# Designing a minibinder against a Chitinophaga methyltransferase

The target was a class I SAM-dependent methyltransferase from Chitinophaga.

Target sequence: MKLKDAISLLLPAGIEQTTPQQWADLGSGEYLFTHALATLLAPRSRIYAVDKIAMPPEKGEVDILPVKADFVADELPLEALDGILMANSLHYVADKPAFLKKTAAFFRKQPLYIVVEYDTEVPVPVWVPYPVSYAKLEALAAKMGYNRVQRLGSYESLYGGTMYAAVIQG

Starting binder: QKPPFDPADMDDLPPDEQRKAFKEMLEFILEEGKEMGISSEEIERQLRSWFGEPLKDPENEKIFEKVFEQ

Predicted structure:
């Protein structure tokens, strides 16, 4: 997936771009979606890029600040967030309701998650142990009492199948 | 341990590199899944379900069969 495709997936979220924001990217990897998110944020915004393997920080109009942690297992030093991005990372979370409840404490106001995931019911050990199809994400959001559930788009991959991006917001 | 590639990133590789990455992905998942106590038959079934479209390519099917050869 190219950066332009990642930007296209996130763009329909309508992220506010006039005031600086704080976001976390949980499972940021090598920054593909971190960079895509950065293009959509106001200048002086910050992204806390959480991963077991930390990449170098990147300073610019939007700062990317690494946090070396296991976002599933560790207590995260995060607060006052405007949003959380989870690109190909929510499928590592077995108890998704408990995870959303725990991470809800990080937000300045209401919880807001952007999710990019495989639209599948098929688990694959190690790689996609706890898949979350769009239908399951809708059910999760309903269980949490979230009032916004919005599919943003899809990306077709030969080896990855159909991927979707979505927003859920409490 | 994480897989060597994200499958969506494989699409950007040249065809020969895609096949190499596909083989490495299958081998990794098979090895790690067996260490978790999952049978090779169940792992094969899950991966055939996941990679249905790529396996329409005879070269990918040959790679898959060789990885799961008894």
């Amino acid at each position: 997936m190219k950066l332009k495709d990642a930007i296209s997936l996130l763009l329909p979220a309508g992220i506010e771009q006039t005031t600086p924001q704080q976001w976390a990217d949980l499972g940021s990897g090598e920054y593909l979606f971190t960079h895509a998110l950065a293009t959509l944020l106001a200048p002086r915004s910050r992204i806390y890029a959480v991963d077991k393997i930390a990449m170098p920080p990147e300073k610019g109009e939007v700062d990317i600040l690494p946090v070396k942690a296991d976002f599933v297992a560790d207590e995260l030093p995060l607060e006052a967030l405007d949003g959380i991005l989870m690109a190909n990372s929510l499928h590592y979370v077995a108890d998704k309701p408990a995870f959303l409840k725990k991470t809800a404490a990080f937000f300045r106001k209401q919880p807001l998650y952007i999710v990019v995931e495989y639209d599948t019911e098929v688990p694959v050990p190690v790689w996609v142990p706890y898949p979350v199809s769009y239908a399951k994400l809708e059910a999760l959001a309903a269980k949490m009492g979230y009032n916004r559930v919005q599919r943003l788009g899809s990306y077709e991959s030969l080896y990855g199948g159909t991927m979707y991006a979505a927003v859920i917001q409490g | 341990q994480k897989p060597p590639f994200d499958p969506a990133d494989m699409d950007d590789l040249p065809p020969d590199e895609q096949r190499k990455a596909f083989k490495e992905m299958l081998e990794f998942i098979l090895e790690e899944g067996k260490e978790m106590g999952i049978s090779s038959e169940e792992i094969e079934r899950q991966l055939r379900s996941w990679f249905g479209e790529p396996l329409k390519d005879p070269e990918n099917e040959k790679i898959f069969e060789k990885v799961f050869e008894q």

All structures and binding outcomes here were predicted by computation, and none was measured.

## The binder's N-terminus and central helices

Trial 1 gave the binder leucine in place of Asp6 and methionine in place of Pro7. Predicted affinity hardly moved, so the starting design remained the current lead. Loop position 6 lost its hydrogen bond to target Tyr118, which seemed dispensable, while Met7 kept proline's packing partners.

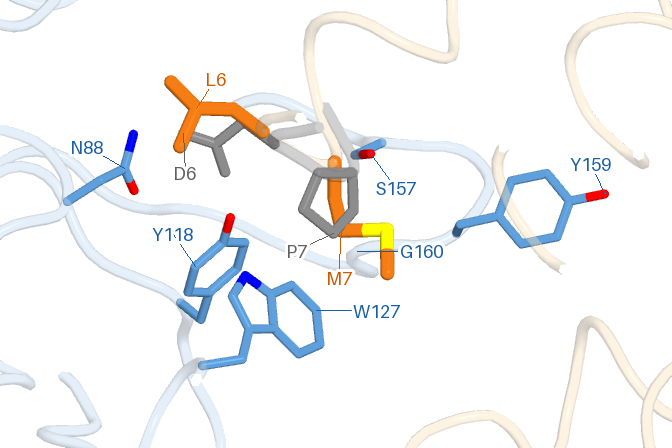
Leucine in place of Asp6 and methionine in place of Pro7 (old side chains gray, new orange), with target Tyr118, Trp127 and Tyr159 in blue. Here and below, any dashes link polar atoms that lie close in one sampled model; the text goes by what most predictions agree on, which may be fewer bonds.

Trial 2 put glutamate in place of Lys2, lysine in place of Leu47 and asparagine in place of Ser49. Predicted affinity fell sharply, and no reliable complex emerged. Leu47, in helix 3, had rested against target Val124, a nonpolar neighbor that probably disfavored charge.

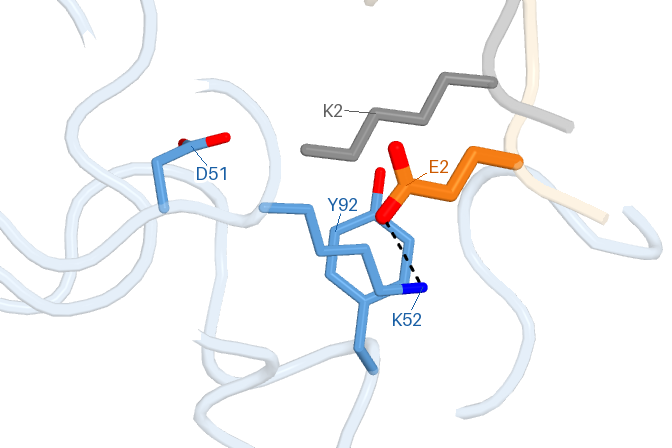
Glutamate in place of Lys2, with target Asp51, Lys52 and Tyr92.

Trial 3 combined valine in place of Gln1, tyrosine in place of both Phe22 and Gln46, and isoleucine in place of Phe51. It underperformed in silico. Position 51 lost contact with target Trp127 and Tyr159, suggesting that isoleucine lacked the ring's reach.

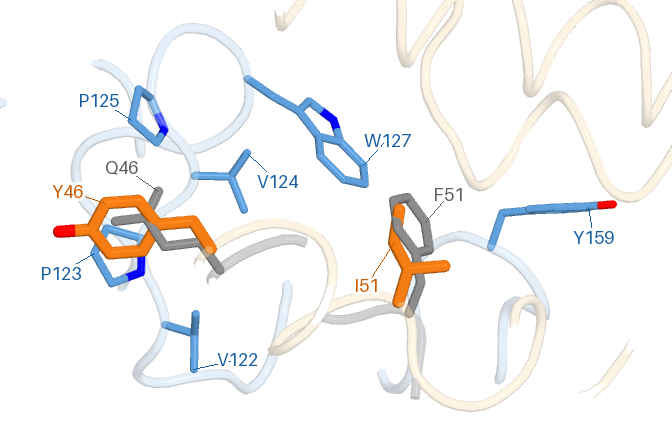
Tyrosine in place of Gln46 and isoleucine in place of Phe51, with target Pro125, Trp127 and Tyr159.

Trial 4, with alanine in place of Asp9, glycine in place of Asp12 and leucine in place of Phe22, was predicted to be neutral. Neither Asp12's hydrogen bond to target Met1 nor Phe22's packing against target Tyr159 survived, apparently at little cost.

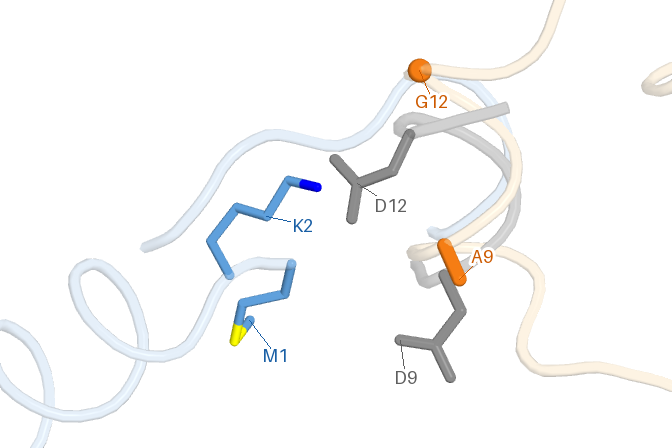
Glycine in place of Asp12 and alanine in place of Asp9, with target Met1 and Lys2.

## Around target Trp127 and Tyr159

Trial 5 introduced lysine in place of Asp6, leucine in place of Met10, asparagine in place of Asp11 and tyrosine in place of Phe51. The modelled interaction got weaker. Asp11, in helix 1, had hydrogen-bonded to target Ser157 and the backbone of Leu158 and Tyr159, an arrangement suited to a carboxylate. Asn11 bonded only to target Glu156 and Leu158, and Tyr51 lost target Trp127.

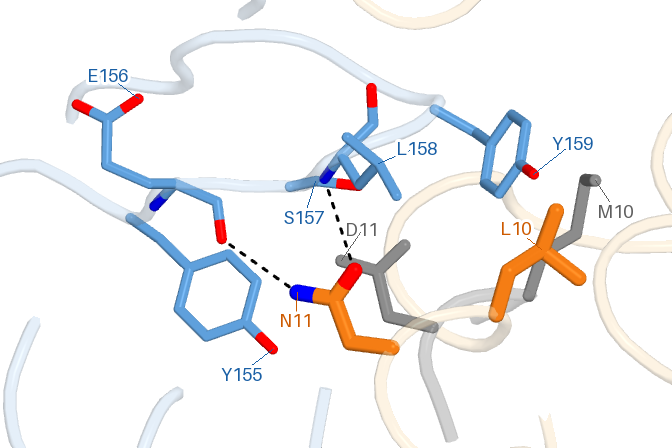
Asparagine in place of Asp11 and leucine in place of Met10, with target Tyr155 through Tyr159.

Trial 6 used valine in place of Ile29, leucine in place of Trp50 and histidine in place of Asn60. This was a far poorer predicted binder, with no dependable placement. Ile29 and Trp50 had both covered target Val124 and Trp127, so shrinking them together may have hollowed out the interface.

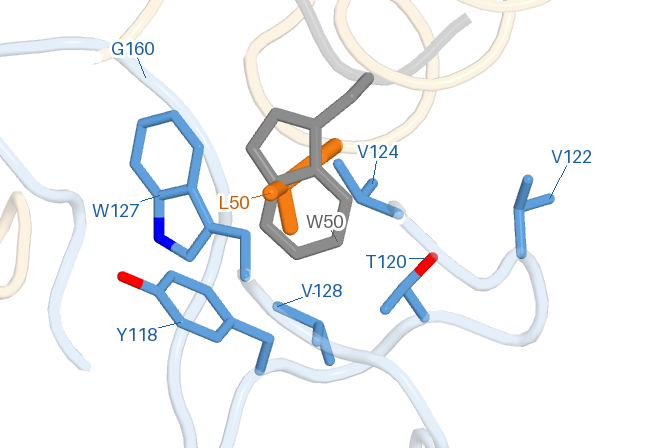
Leucine in place of Trp50, with target Tyr118, Val124 and Trp127.

Trial 7 put tyrosine in place of Gln18, leucine in place of Phe28 and valine in place of Leu47. It was predicted to be strongly deleterious. The original residues had touched target Tyr159, Val126 and Val124, respectively, but without a trustworthy complex the cause remained unclear.

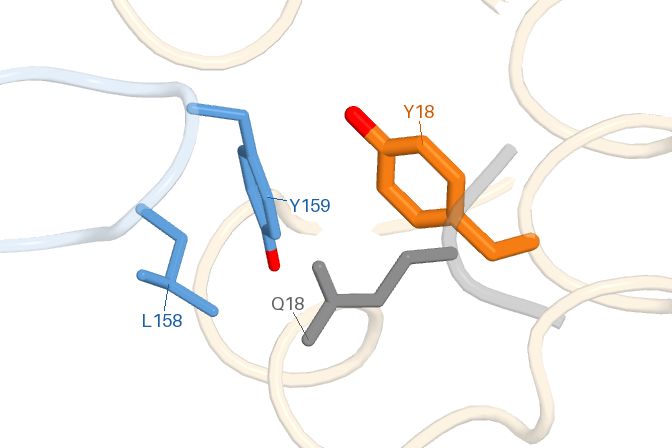
Tyrosine in place of Gln18, with target Leu158 and Tyr159.

Trial 8 combined leucine in place of Ala8, alanine in place of Ser49, phenylalanine in place of Trp50 and glutamine in place of Glu53. Predicted affinity rose, and all four changes entered the current lead. Leu8 kept a backbone hydrogen bond to target Met1 and added packing against target Met1, Tyr155 and Met163. Phe50 reached less far than tryptophan but still met target Tyr118, Thr120 and Val124, so a smaller aromatic ring apparently sufficed.

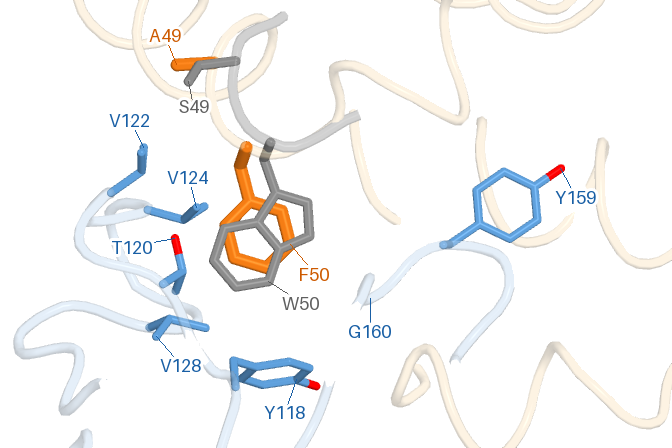
Phenylalanine in place of Trp50 and alanine in place of Ser49, with target Tyr118, Val122 and Val124.

## The target's Pro125 loop and Tyr155 strand

In trial 9, tyrosine in place of both Gln46 and Pro54 made a poorer predicted binder. The helix 3 rings added contacts with target Pro123 and Leu158, but binder Asn60 lost its hydrogen bond and packing with target Tyr159, perhaps outweighing those gains.

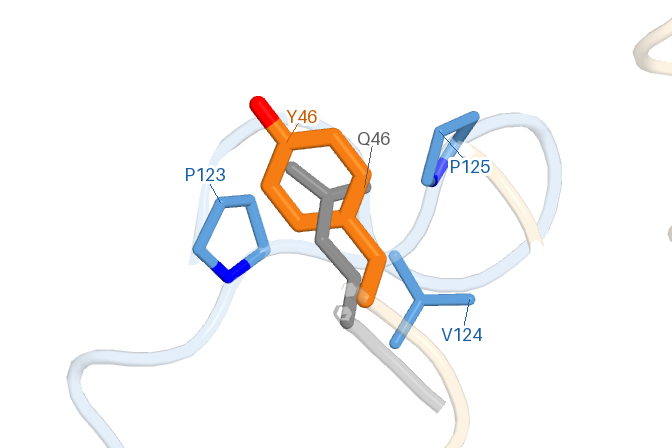
Tyrosine in place of Gln46, with target Pro123 through Pro125.

Trial 10 put alanine in place of Leu8, leucine in place of both Met10 and Gln46, and arginine in place of Gln18. Predicted affinity held steady, and the current lead stayed. Position 8 lost its packing while Arg18 reached target Leu158, so opposing effects may have cancelled.

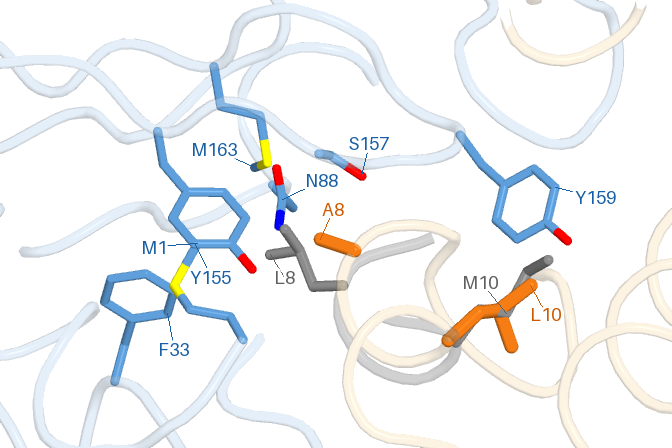
Alanine in place of Leu8 and leucine in place of Met10, with target Met1, Tyr155 and Tyr159.

Trial 11, with histidine in place of Ile29 and alanine in place of Met36, both in helix 2, underperformed in silico. His29 still touched target Val124 and Trp127, but its polar ring may have suited them less. Binder Phe28 also lost its packing against target Val126.

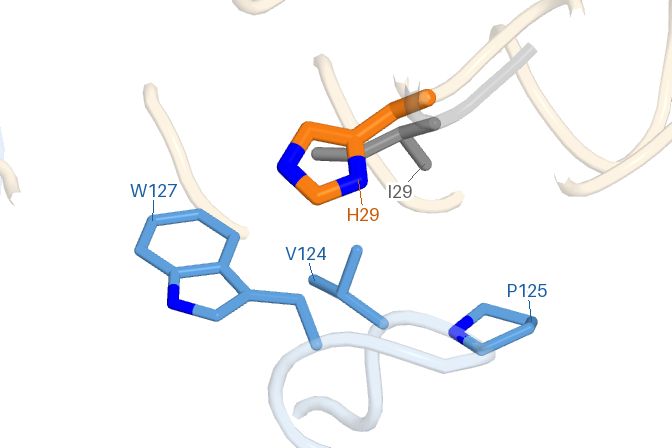
Histidine in place of Ile29, with target Val124, Pro125 and Trp127.

Trial 12 used glutamate in place of Asp11, leucine in place of Phe28 and methionine in place of Gln46. Predicted affinity fell. The longer Glu11 bonded to target Met1 but gave up target Ser157, and Leu28 no longer held target Val126.

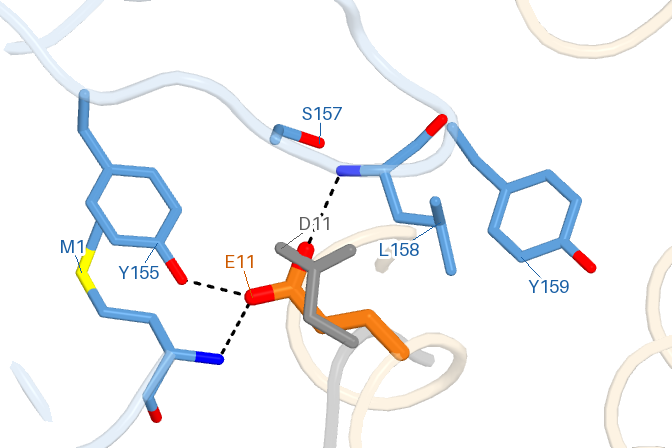
Glutamate in place of Asp11, with target Met1, Tyr155 and Ser157.

Trial 13 introduced lysine in place of Pro7, glutamate in place of Gln18 and isoleucine in place of Phe22. The modelled interaction got much weaker, and the binder shifted. Pro7 had nestled against target Trp127, Tyr159 and Gly160, whereas lysine found no lasting partner. Since methionine had been tolerated there, charge seemed a likelier problem than length.

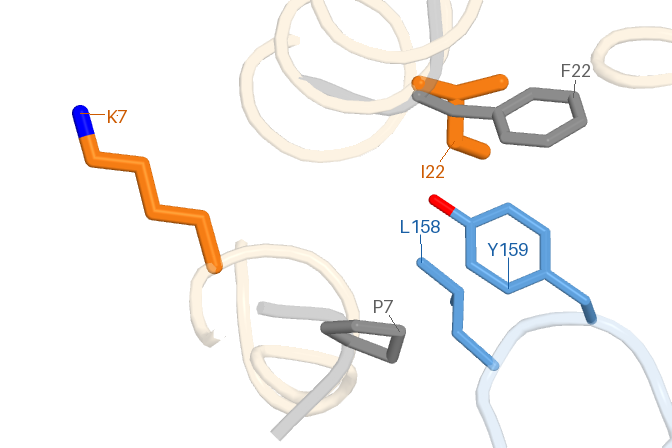
Lysine in place of Pro7 and isoleucine in place of Phe22, with target Leu158 and Tyr159 and the old binder overlaid on the new pose.

Trial 14 put glutamate in place of Asp9 and alanine in place of Gln46. Predicted affinity rose sharply, and both changes joined the current lead. The contacts did not explain this: Ala46 only grazed target Val122 through Pro125, and Glu9 lay near the similarly charged target Glu30.

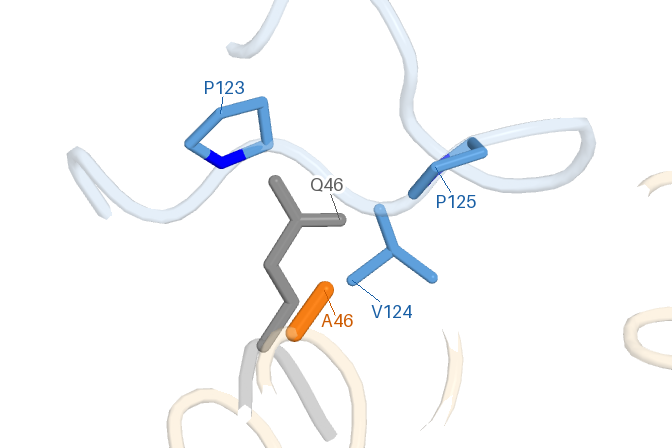
Alanine in place of Gln46, with target Pro123 through Pro125.

In trial 15, methionine in place of Ala46 with leucine in place of Phe51 was predicted to be neutral and was not kept. Met46 touched target Pro125, while Leu51 retained target Trp127 but lost Tyr159. A small residue at 46 therefore seemed not to be essential.

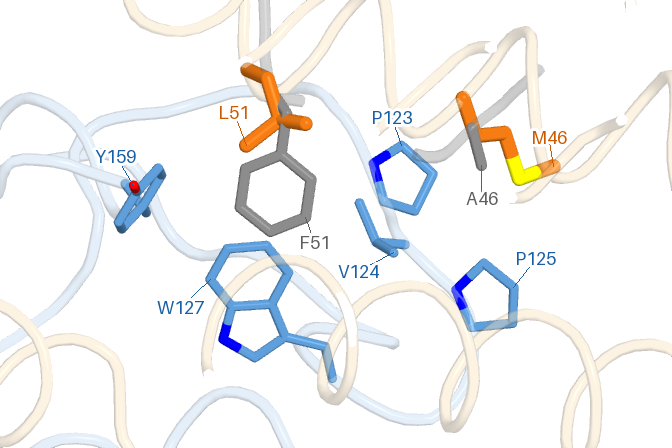
Methionine in place of Ala46 and leucine in place of Phe51, with target Pro125, Trp127 and Tyr159.

## Helix 1 and the target's N-terminus

Trial 16 combined valine in place of Asp12, arginine in place of Gln18 and tryptophan in place of Phe28. It outperformed the current lead in silico and replaced it. Val12 lost a hydrogen bond but still lay against target Met1 and Lys2. Arg18 settled against target Leu158 and Tyr159, and Trp28 against target Val126, suggesting that longer side chains firmed up glancing contacts.

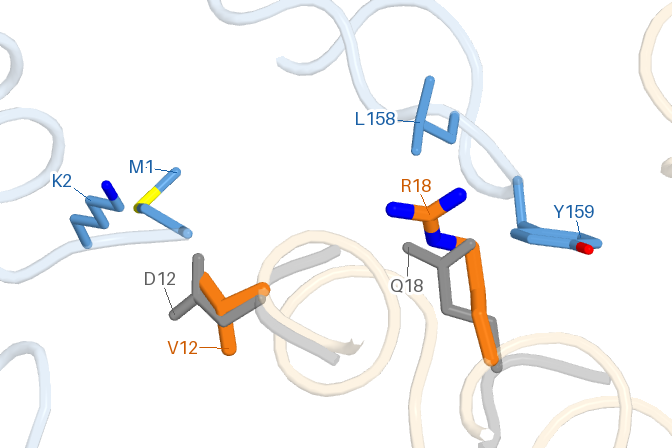
Valine in place of Asp12 and arginine in place of Gln18, with target Met1, Lys2, Leu158 and Tyr159.

Trial 17 put arginine in place of Leu8, methionine in place of both Ile38 and Leu47, and leucine in place of Phe51. The result was a far poorer predicted binder. Arg8 hydrogen-bonded to target Asn88 but brought charge against nonpolar target Phe33 and Met163, possibly at a cost. Binder Asp11 also lost its bond to target Ser157.

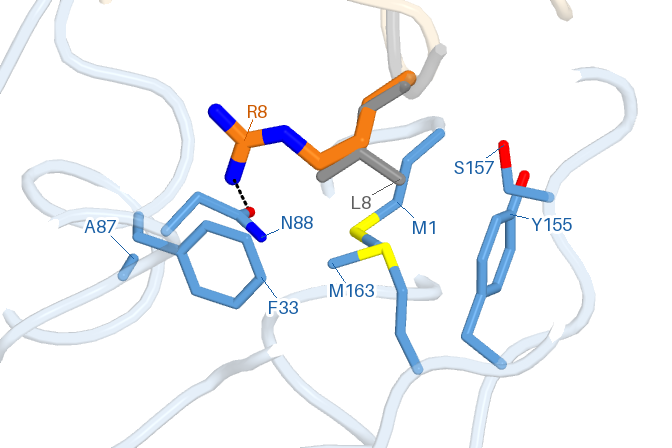
Arginine in place of Leu8, with target Phe33, Asn88 and Met163.

Trial 18, with arginine in place of Lys2, glutamate in place of Asp11 and proline in place of Leu55, was predicted to be deleterious. Arg2 gained a salt bridge to target Asp51, but Glu11 again lacked the hydrogen bond to target Ser157, and proline may have strained helix 3.

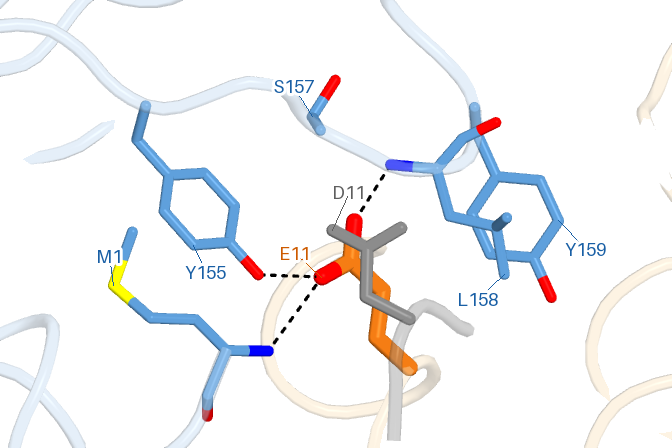
Glutamate in place of Asp11, with target Tyr155, Ser157 and Leu158.

## The whole interface

The best design came from trial 16 and carried the changes of trials 8, 14 and 16. It was a far better predicted binder than the start, with a confidently modelled interface.

Final binder: QKPPFDPLEMDVLPPDERRKAFKEMLEWILEEGKEMGISSEEIERALRAFFGQPLKDPENEKIFEKVFEQ

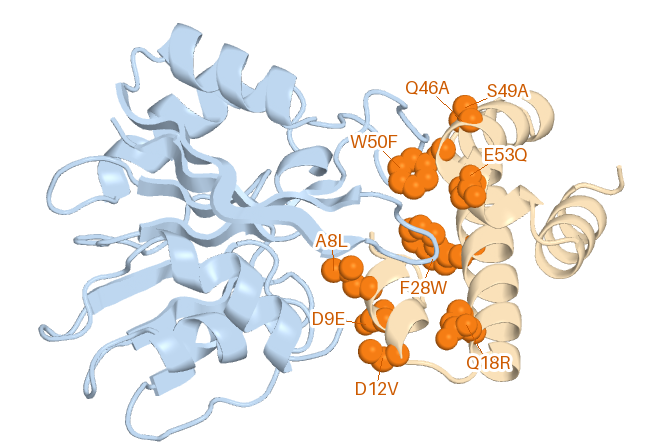
The final complex, with the target pale blue, the binder pale orange and the changed side chains as orange spheres.

Because changes always came in groups, preferences at single positions remained inferences. The predictions favored nonpolar cover over the target's Tyr118 to Trp127 segment and Tyr159: an aromatic ring at binder position 50, supported by Pro7, Trp28, Ile29, Leu47 and Phe51. They favored aspartate at 11 for hydrogen bonds around target Ser157, with Arg18 and Asn60 beside target Tyr159 and nonpolar Leu8 and Val12 against target Met1. Glu9 with Ala46 was also favored, for unclear reasons.

The predictions disfavored designs with positive charge at binder positions 7, 8 or 47, histidine at 29, tyrosine at 46, leucine at 28 or 50, or even a close substitute for Asp11.